# Designing a nanobody against a Flavobacteriaceae DUF493 protein

Target, a DUF493 domain-containing protein from Flavobacteriaceae: MLLFCLEMDKKTEEFYIRLKEELSTTSVWPSEYLYKFIVPTSPKKIEEVENAFDNIGAVIQTKQSKNAKYTSVSINVMMESPEHVIEKYIEVSSIEGIISL

Starting nanobody: EVQLVESGGGVVQPGGSLRLSCAASGFTFEFHAMHWVRQAPGKGPEWVSSIFPIGASTLYADSVKGRFTISRDNSKNTLYLQMNSLRPEDTALYYCARTNKDDDDVDELLGYSNYSSQGTLVTVSS

Predicted structure:
């Protein structure tokens, strides 16, 4: 019975393939890229996101929601290629509760 | 031009269900986070739910968790909100919204819409 959908990893992989194509056709590379992440407010989770962008010249800002339940992490960084953009999304995807915008 | 058109609202008794739709155009729908925001009479906007493009992640306001389900159909450029076990306090005008990445504030990233137009009215009344 094929009622069970594609694995989460395969569905996510196909999404990244389409994202790579979109980025390739809509931008010239290298290009500055803006990441926006939302994590449950946690110094550890915020640090994990920030560490993924260490030593690549990223400008990082964080803000808490009014109830302090969530923190946004905004990252402006020069990216060499759509593949590099996607590598970072994959790198942070293991952080529990992370939301990528 | 970005356009978002809400539909599916109506009058329903407490305990009932409704499914809202939001038809989107003017942007590559699947790559954008989408949100439902509601405004009850005499109140400011209240974030309800969000769905994100990467990982199919969802978030819900505590007041709707377990009763509402956000979903999207990228092939139809349509956002949905399935609302079950409706209560009188769910009465509101419901808007869909797209994230504006220029905002840094979490509350604005989850709930402010520069592109919603009219909303769809949900009335829960016995």

The site spans helix, strand and loop surfaces of the target. The helical part presents hydrophobic F15, Y16, L19 and Y89 alongside charged R18 and E22. The strands contribute L34, K36, I38, K63, Y70, S72 and S74, while the loops include S65, K66 and the C-terminal tail, I99 to L101.

Residues are numbered sequentially along each chain, without an antibody numbering scheme. Every structure and binding effect described here is a computed prediction, with no measurement behind it. Each step makes one or more replacements in the incumbent, the best binder so far.

## Step 1: E30D

Binder E30 lies against target R18 and forms a salt bridge with it. What happens when E30D shortens the side chain but keeps its charge?

Result: The replacement is predicted to weaken binding, so the starting design remains the incumbent. D30 keeps the salt bridge but loses the packing, and binder T28 loses its hydrogen bond to target E22. Glutamate's extra methylene probably offers the arginine more surface to rest on.

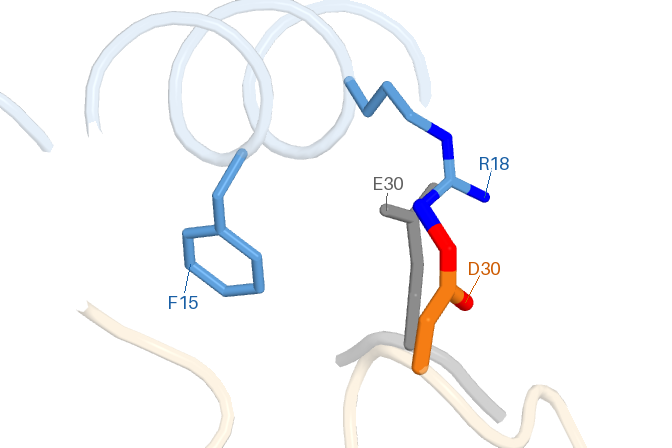
E30D beside target F15 and R18, with the old side chain in gray, the new one in orange and target residues in blue. In every panel, a dashed line is a polar contact in that particular model; the text counts only contacts that most of the models share.

## Step 2: S57I and K101R

Binder S57 only grazes target I99. Binder K101 hydrogen-bonds to the backbones of target L34 and L101, bonds through its own backbone to target K36, and packs against K36 and L101. How do S57I and K101R fare together?

Result: The pair outperforms the incumbent in silico, and both replacements are carried forward. I57 packs against target I99, R101 keeps the hydrogen bonds without the lysine's packing, and binder L109 gains contact with target I38. Better hydrophobic burial is a plausible reason, though neither replacement can be credited alone.

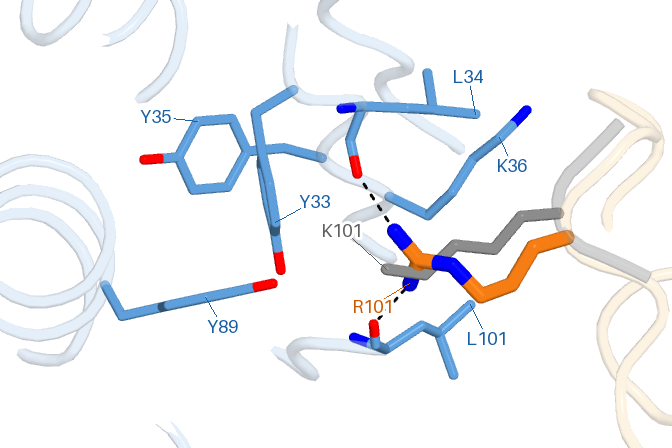
K101R among target Y33, L34, Y35, K36, Y89 and L101.

## Step 3: D103S

Binder D103 uses its backbone to hydrogen-bond to target K36. Does removing its charge with D103S matter?

Result: The change is predicted to be harmless but brings no clear gain, and it is not kept. The backbone bond survives, which probably explains the tolerance. Binder D104 gains packing against target K63 as binder D105 loses its salt bridge there, and binder V106 loses contact with target T71.

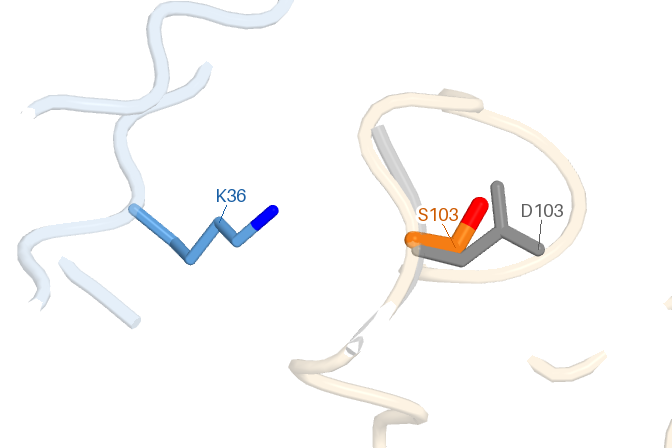
D103S beside target K36.

## Step 4: F31W and L109D

Binder F31 nestles among target F15, R18, L19 and E22, while binder L109 touches target I38 and L101. What follows from enlarging the ring with F31W and adding a charge with L109D?

Result: Binding is predicted to weaken greatly, and the incumbent stays. The variant has no reliably modelled binding arrangement, so its contacts are unknown. Tryptophan may crowd the helix, aspartate may be costly to bury against hydrophobic residues, or both.

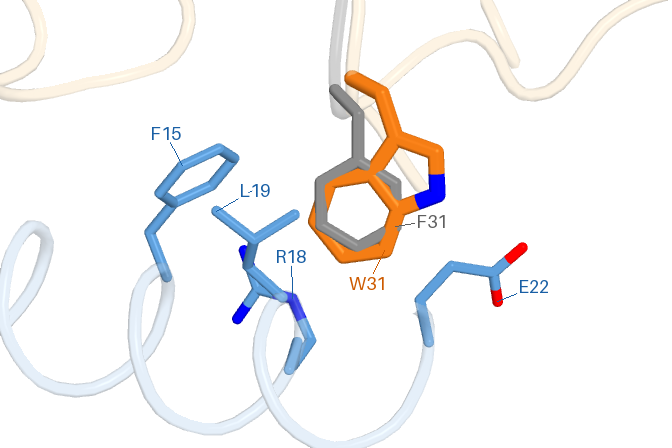
F31W with target F15, R18, L19 and E22.

## Step 5: L59Y

Binder L59 rests on target I99. How does the design respond to L59Y, which supplies an aromatic ring and a hydroxyl?

Result: It underperforms in silico, so L59 is retained. Y59 contacts target I98 and I99 and hydrogen-bonds to the backbone of target S100. Binder W47, F52 and L110 gain packing, but F52 leaves target I99, binder I54 leaves target S100, and binder E30 stops packing against target R18. The larger ring may disturb its neighbours more than its new contacts repay.

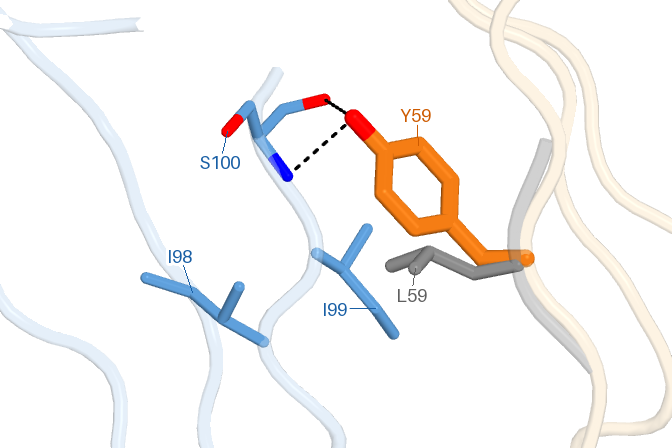
L59Y with target I98, I99 and S100, the old binder laid onto the new pose.

## Step 6: E30D and T99K

Binder E30 packs and pairs its charge with target R18, and binder T99 just brushes target L101. What is the effect of combining E30D with T99K?

Result: The combination is predicted to be very harmful and is discarded. No dependable model of the complex emerges. E30D alone has a smaller cost in step 1, on an earlier incumbent, which suggests that a long, charged lysine fits poorly beside the target's terminal leucine.

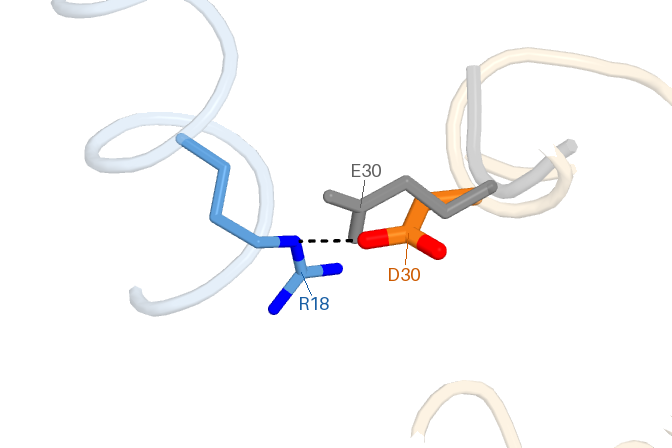
E30D beside target R18.

## Step 7: D104T

The backbone of binder D104 hydrogen-bonds to target S72. What does a neutral, branched side chain do here in D104T?

Result: Predicted binding is essentially unchanged, and the incumbent keeps D104. T104 preserves the backbone bond, which may matter more than the charge. Binder D105 loses its salt bridge to target K63 and binder L109 its contact with target I38, without evident net cost.

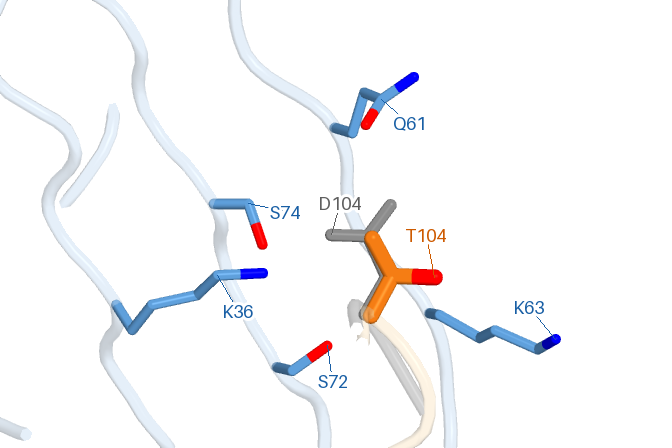
D104T with target K36, Q61, K63, S72 and S74.

## Step 8: F52S, P53D and D107K

Binder F52 covers target I99 and L101, binder P53 sits against target F15, and binder D107 scarcely reaches target K66. How do F52S, P53D and D107K perform as a set?

Result: They underperform severely in silico, and none is adopted. The binder can no longer be placed on the target with confidence. Swapping two nonpolar contact residues for polar ones is a likely cause, although the charge reversal near target K66 could also contribute.

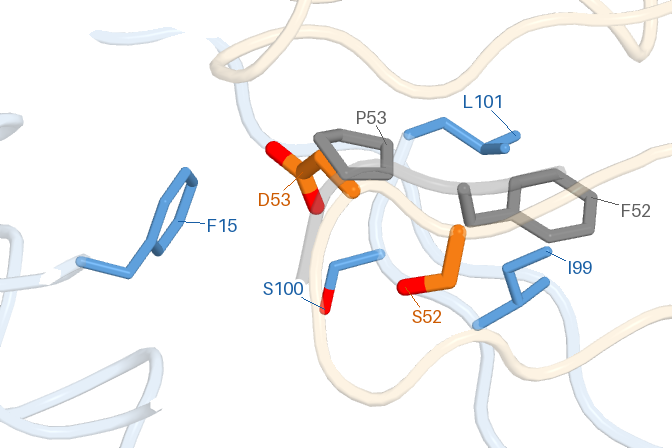
F52S and P53D with target F15, I99, S100 and L101.

## Step 9: F31H, D104S and D107S

Binder F31 lies along the target helix between F15 and E22. Binder D104 makes its backbone bond to target S72, and binder D107 skims target K66. What comes of F31H, D104S and D107S?

Result: This set is predicted to weaken binding sharply, leaving the incumbent in place. There is no trustworthy pose to inspect. Because position 104 tolerates threonine and D107 makes little contact, suspicion falls on the smaller, more polar histidine, but its effect is not isolated.

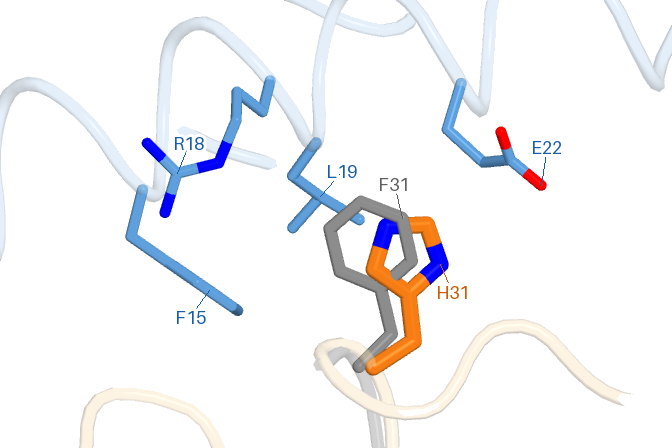
F31H with target F15, R18, L19 and E22, the variant laid onto the earlier design's pose.

## Step 10: G55D

Binder G55 makes only glancing contact with target T12. What happens when G55D gives it an acidic side chain?

Result: The variant performs about as well as the incumbent in silico and is not carried forward. D55 finds no stable partner on the target, so its charge probably stays in water.

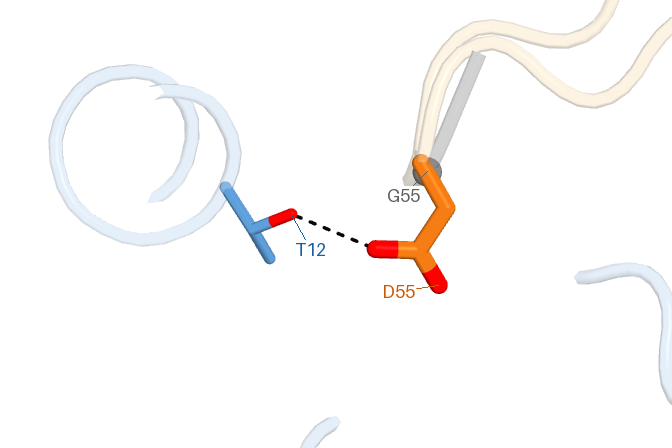
G55D near target T12.

## Step 11: I54M, D104L and V106Q

Binder I54 packs against target F15, Y16, Y89 and S100. Binder D104 has its backbone bond to target S72, and binder V106 touches target S65, Y70, T71 and S72. Where do I54M, D104L and V106Q lead?

Result: Together they are predicted to be harmful, and the incumbent stands. The binder shifts, and M54 lacks the contact with target Y89. L104 settles against target L34, V59, Q61, S74, I75 and N76, while Q106 hydrogen-bonds to target K63 and S74. Among other changes, binder D103 loses its bond to target K36 and binder D105 its salt bridge to target K63. The new contacts apparently fail to make up for the original fit.

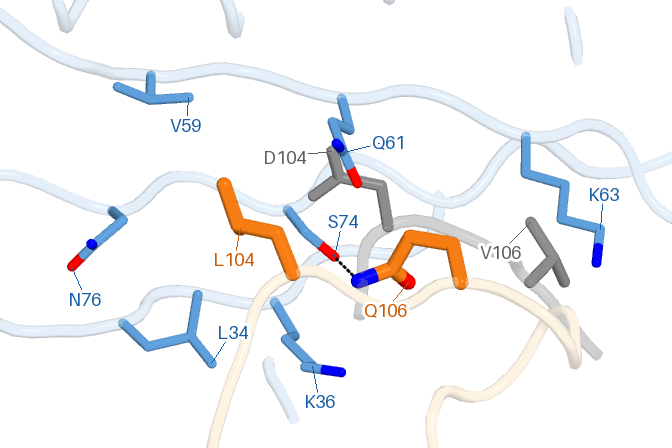
V106Q and D104L with target L34, K36, V59, Q61, K63, S74 and N76, the old binder laid onto the new pose.

## Step 12: T28M, D102L and L109N

Binder T28 and D102 lightly touch target E22 and K36, respectively, and binder L109 packs against target I38 and L101. What do T28M, D102L and L109N do?

Result: The variant underperforms by a wide margin in silico and is dropped. Its placement on the target is uncertain. As in step 4, a polar residue takes the place of L109, hinting that hydrophobic contact matters there, though other replacements accompany it both times.

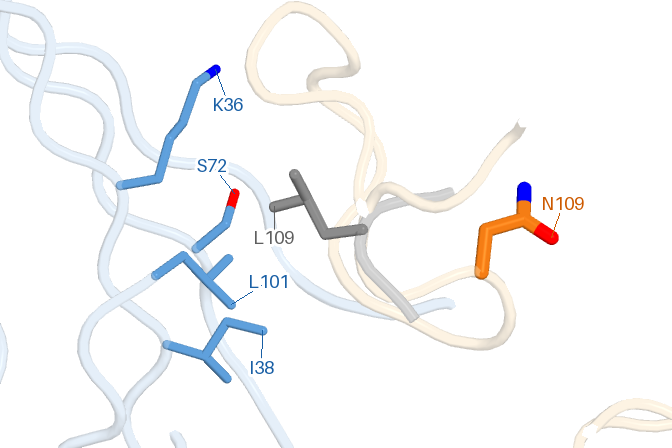
L109N with target K36, I38, S72 and L101, the variant laid onto the earlier design's pose.

## Step 13: V106P

Binder V106 sits against target S65, Y70, T71 and S72. How does V106P, which constrains the backbone, affect the design?

Result: Proline is predicted to be harmless, with no clear advantage, so valine stays. P106 packs against target K63, Q64, S65 and S72. Binder D107 and L110 gain contacts, while binder D105 loses its salt bridge to target K63. One compact nonpolar residue seems able to stand in for another.

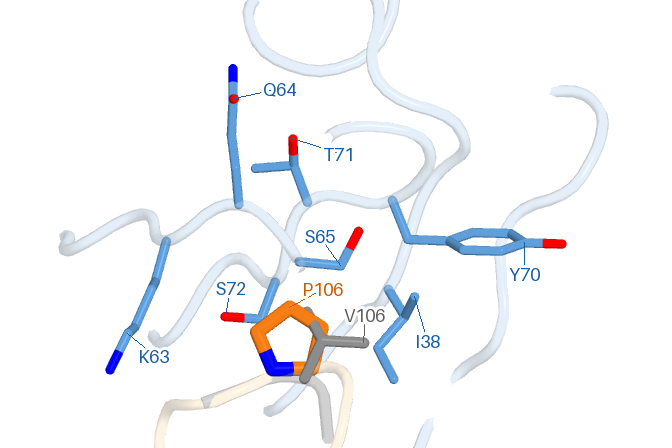
V106P with target I38, K63, Q64, S65, Y70, T71 and S72.

## Step 14: L110M

Binder L110 is at the edge of contact with target I38. Does the unbranched side chain introduced by L110M make a difference?

Result: The replacement is predicted to strengthen binding and joins the incumbent. M110 also only grazes target I38, so the contacts do not explain the gain.

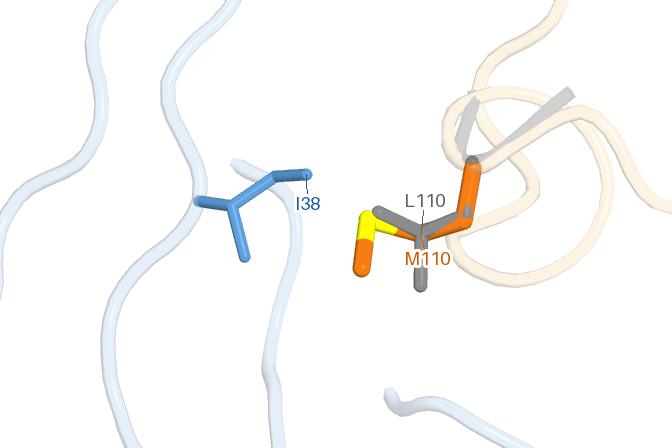
L110M near target I38.

## Step 15: T99L

Binder T99 has only marginal contact with target L101. What happens when T99L makes it larger and more hydrophobic?

Result: Leucine is predicted to be very harmful, and T99 is kept. Yet binder L99 and R101 both pack against target L101, and binder D107 gains contacts with target S65 and K66. These additions do not account for the loss. Taken with T99K in step 6, the outcome suggests limited room at this position or a structural role for threonine.

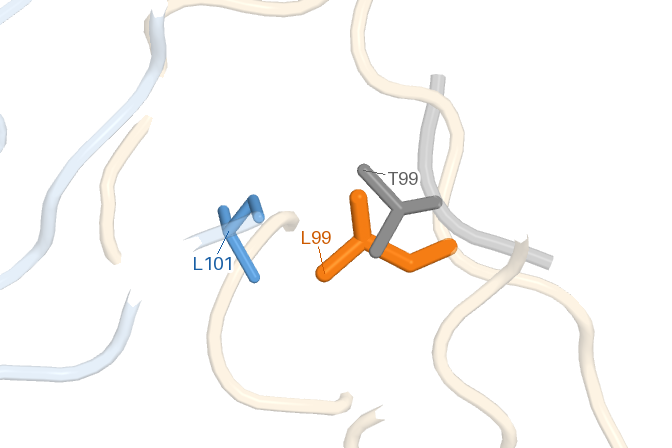
T99L beside target L101.

## Step 16: A56D, D103S and S113G

Binder A56 and S113 have no lasting contact with the target, while binder D103 bonds through its backbone to target K36. How does a design with A56D, D103S and S113G compare?

Result: The set is predicted to be helpful, and this variant becomes the incumbent. D56 packs against target K11 and forms a salt bridge with it, S103 keeps the backbone bond, and G113 makes no steady contact. Binder M110 now packs against target I38, although binder T28, E30 and I54 give up some contact. The new charge pair is an appealing explanation, since D103S alone is neutral in step 3, but A56D is not tested by itself.

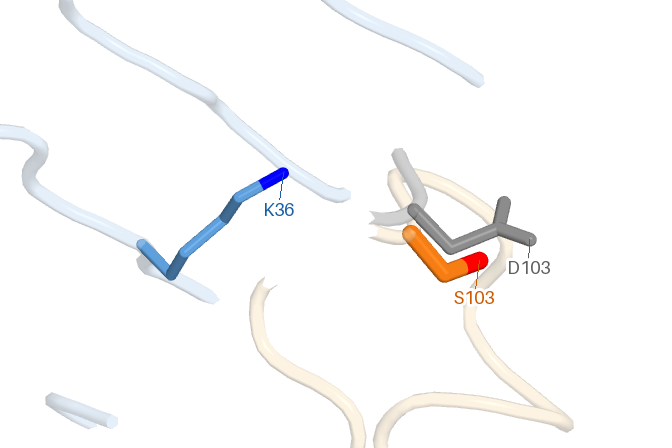
D103S next to target K36.

## Step 17: A33V and L59Y

In this incumbent, binder A33 and L59 only brush target L101 and I99, respectively. What is the effect of enlarging both with A33V and L59Y?

Result: The pair is predicted to weaken binding greatly and is not adopted. V33 packs against target L101, while Y59 touches target I99 and hydrogen-bonds to the backbone of target I98. Binder T99 and D104 also gain contacts, but binder F52 loses target L101 and binder I54 loses target Y16 and Y89. As in step 5, extra bulk near the tail may displace more useful packing.

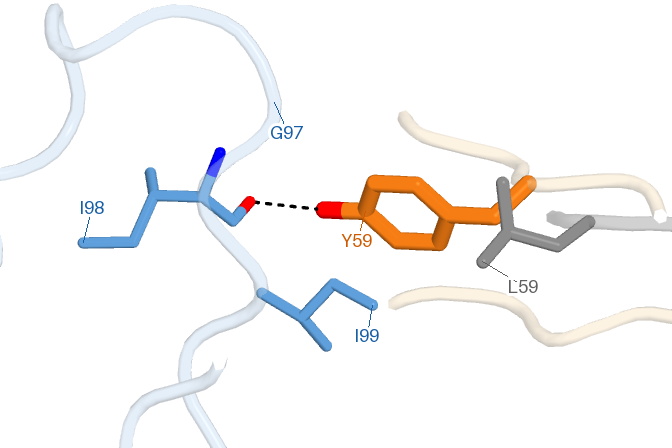
L59Y with target G97, I98 and I99.

## The best design

The incumbent from step 16 is the best overall and far outperforms the start in silico. It carries A56D, S57I, K101R, D103S, L110M and S113G, and its interface is modelled with confidence.

Final sequence: EVQLVESGGGVVQPGGSLRLSCAASGFTFEFHAMHWVRQAPGKGPEWVSSIFPIGDITLYADSVKGRFTISRDNSKNTLYLQMNSLRPEDTALYYCARTNRDSDDVDELMGYGNYSSQGTLVTVSS

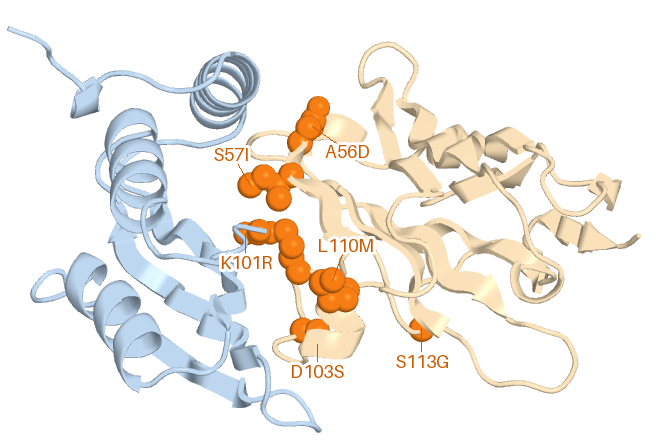
The final complex, with the target in pale blue, the binder in pale orange and side chains that differ from the start as orange spheres.

## What this target wants from a binder

The predictions favor nonpolar cover across the target's helical face and tail. Binder F31, P53 and I54 gather around target F15, binder F52 meets target I99 and L101, and binder L109 and M110 meet target I38. At the margins, the favored design pairs acids with bases: binder E30, preferred over aspartate, with target R18, and binder D56 with target K11.

Along the strands, the models favor hydrogen bonds involving the backbone. Binder R101 reaches the backbones of target L34 and L101, while binder positions 103 and 104 bond through their own backbones and each accept a small neutral residue. Binder position 106 suits a compact nonpolar side chain such as valine or proline.

The predictions argue against larger residues at binder positions 59 and 99, and possibly 33, even when they add contacts. They also discourage polar replacements at binder positions 31, 52, 53 and 109, though that evidence comes only from combined changes.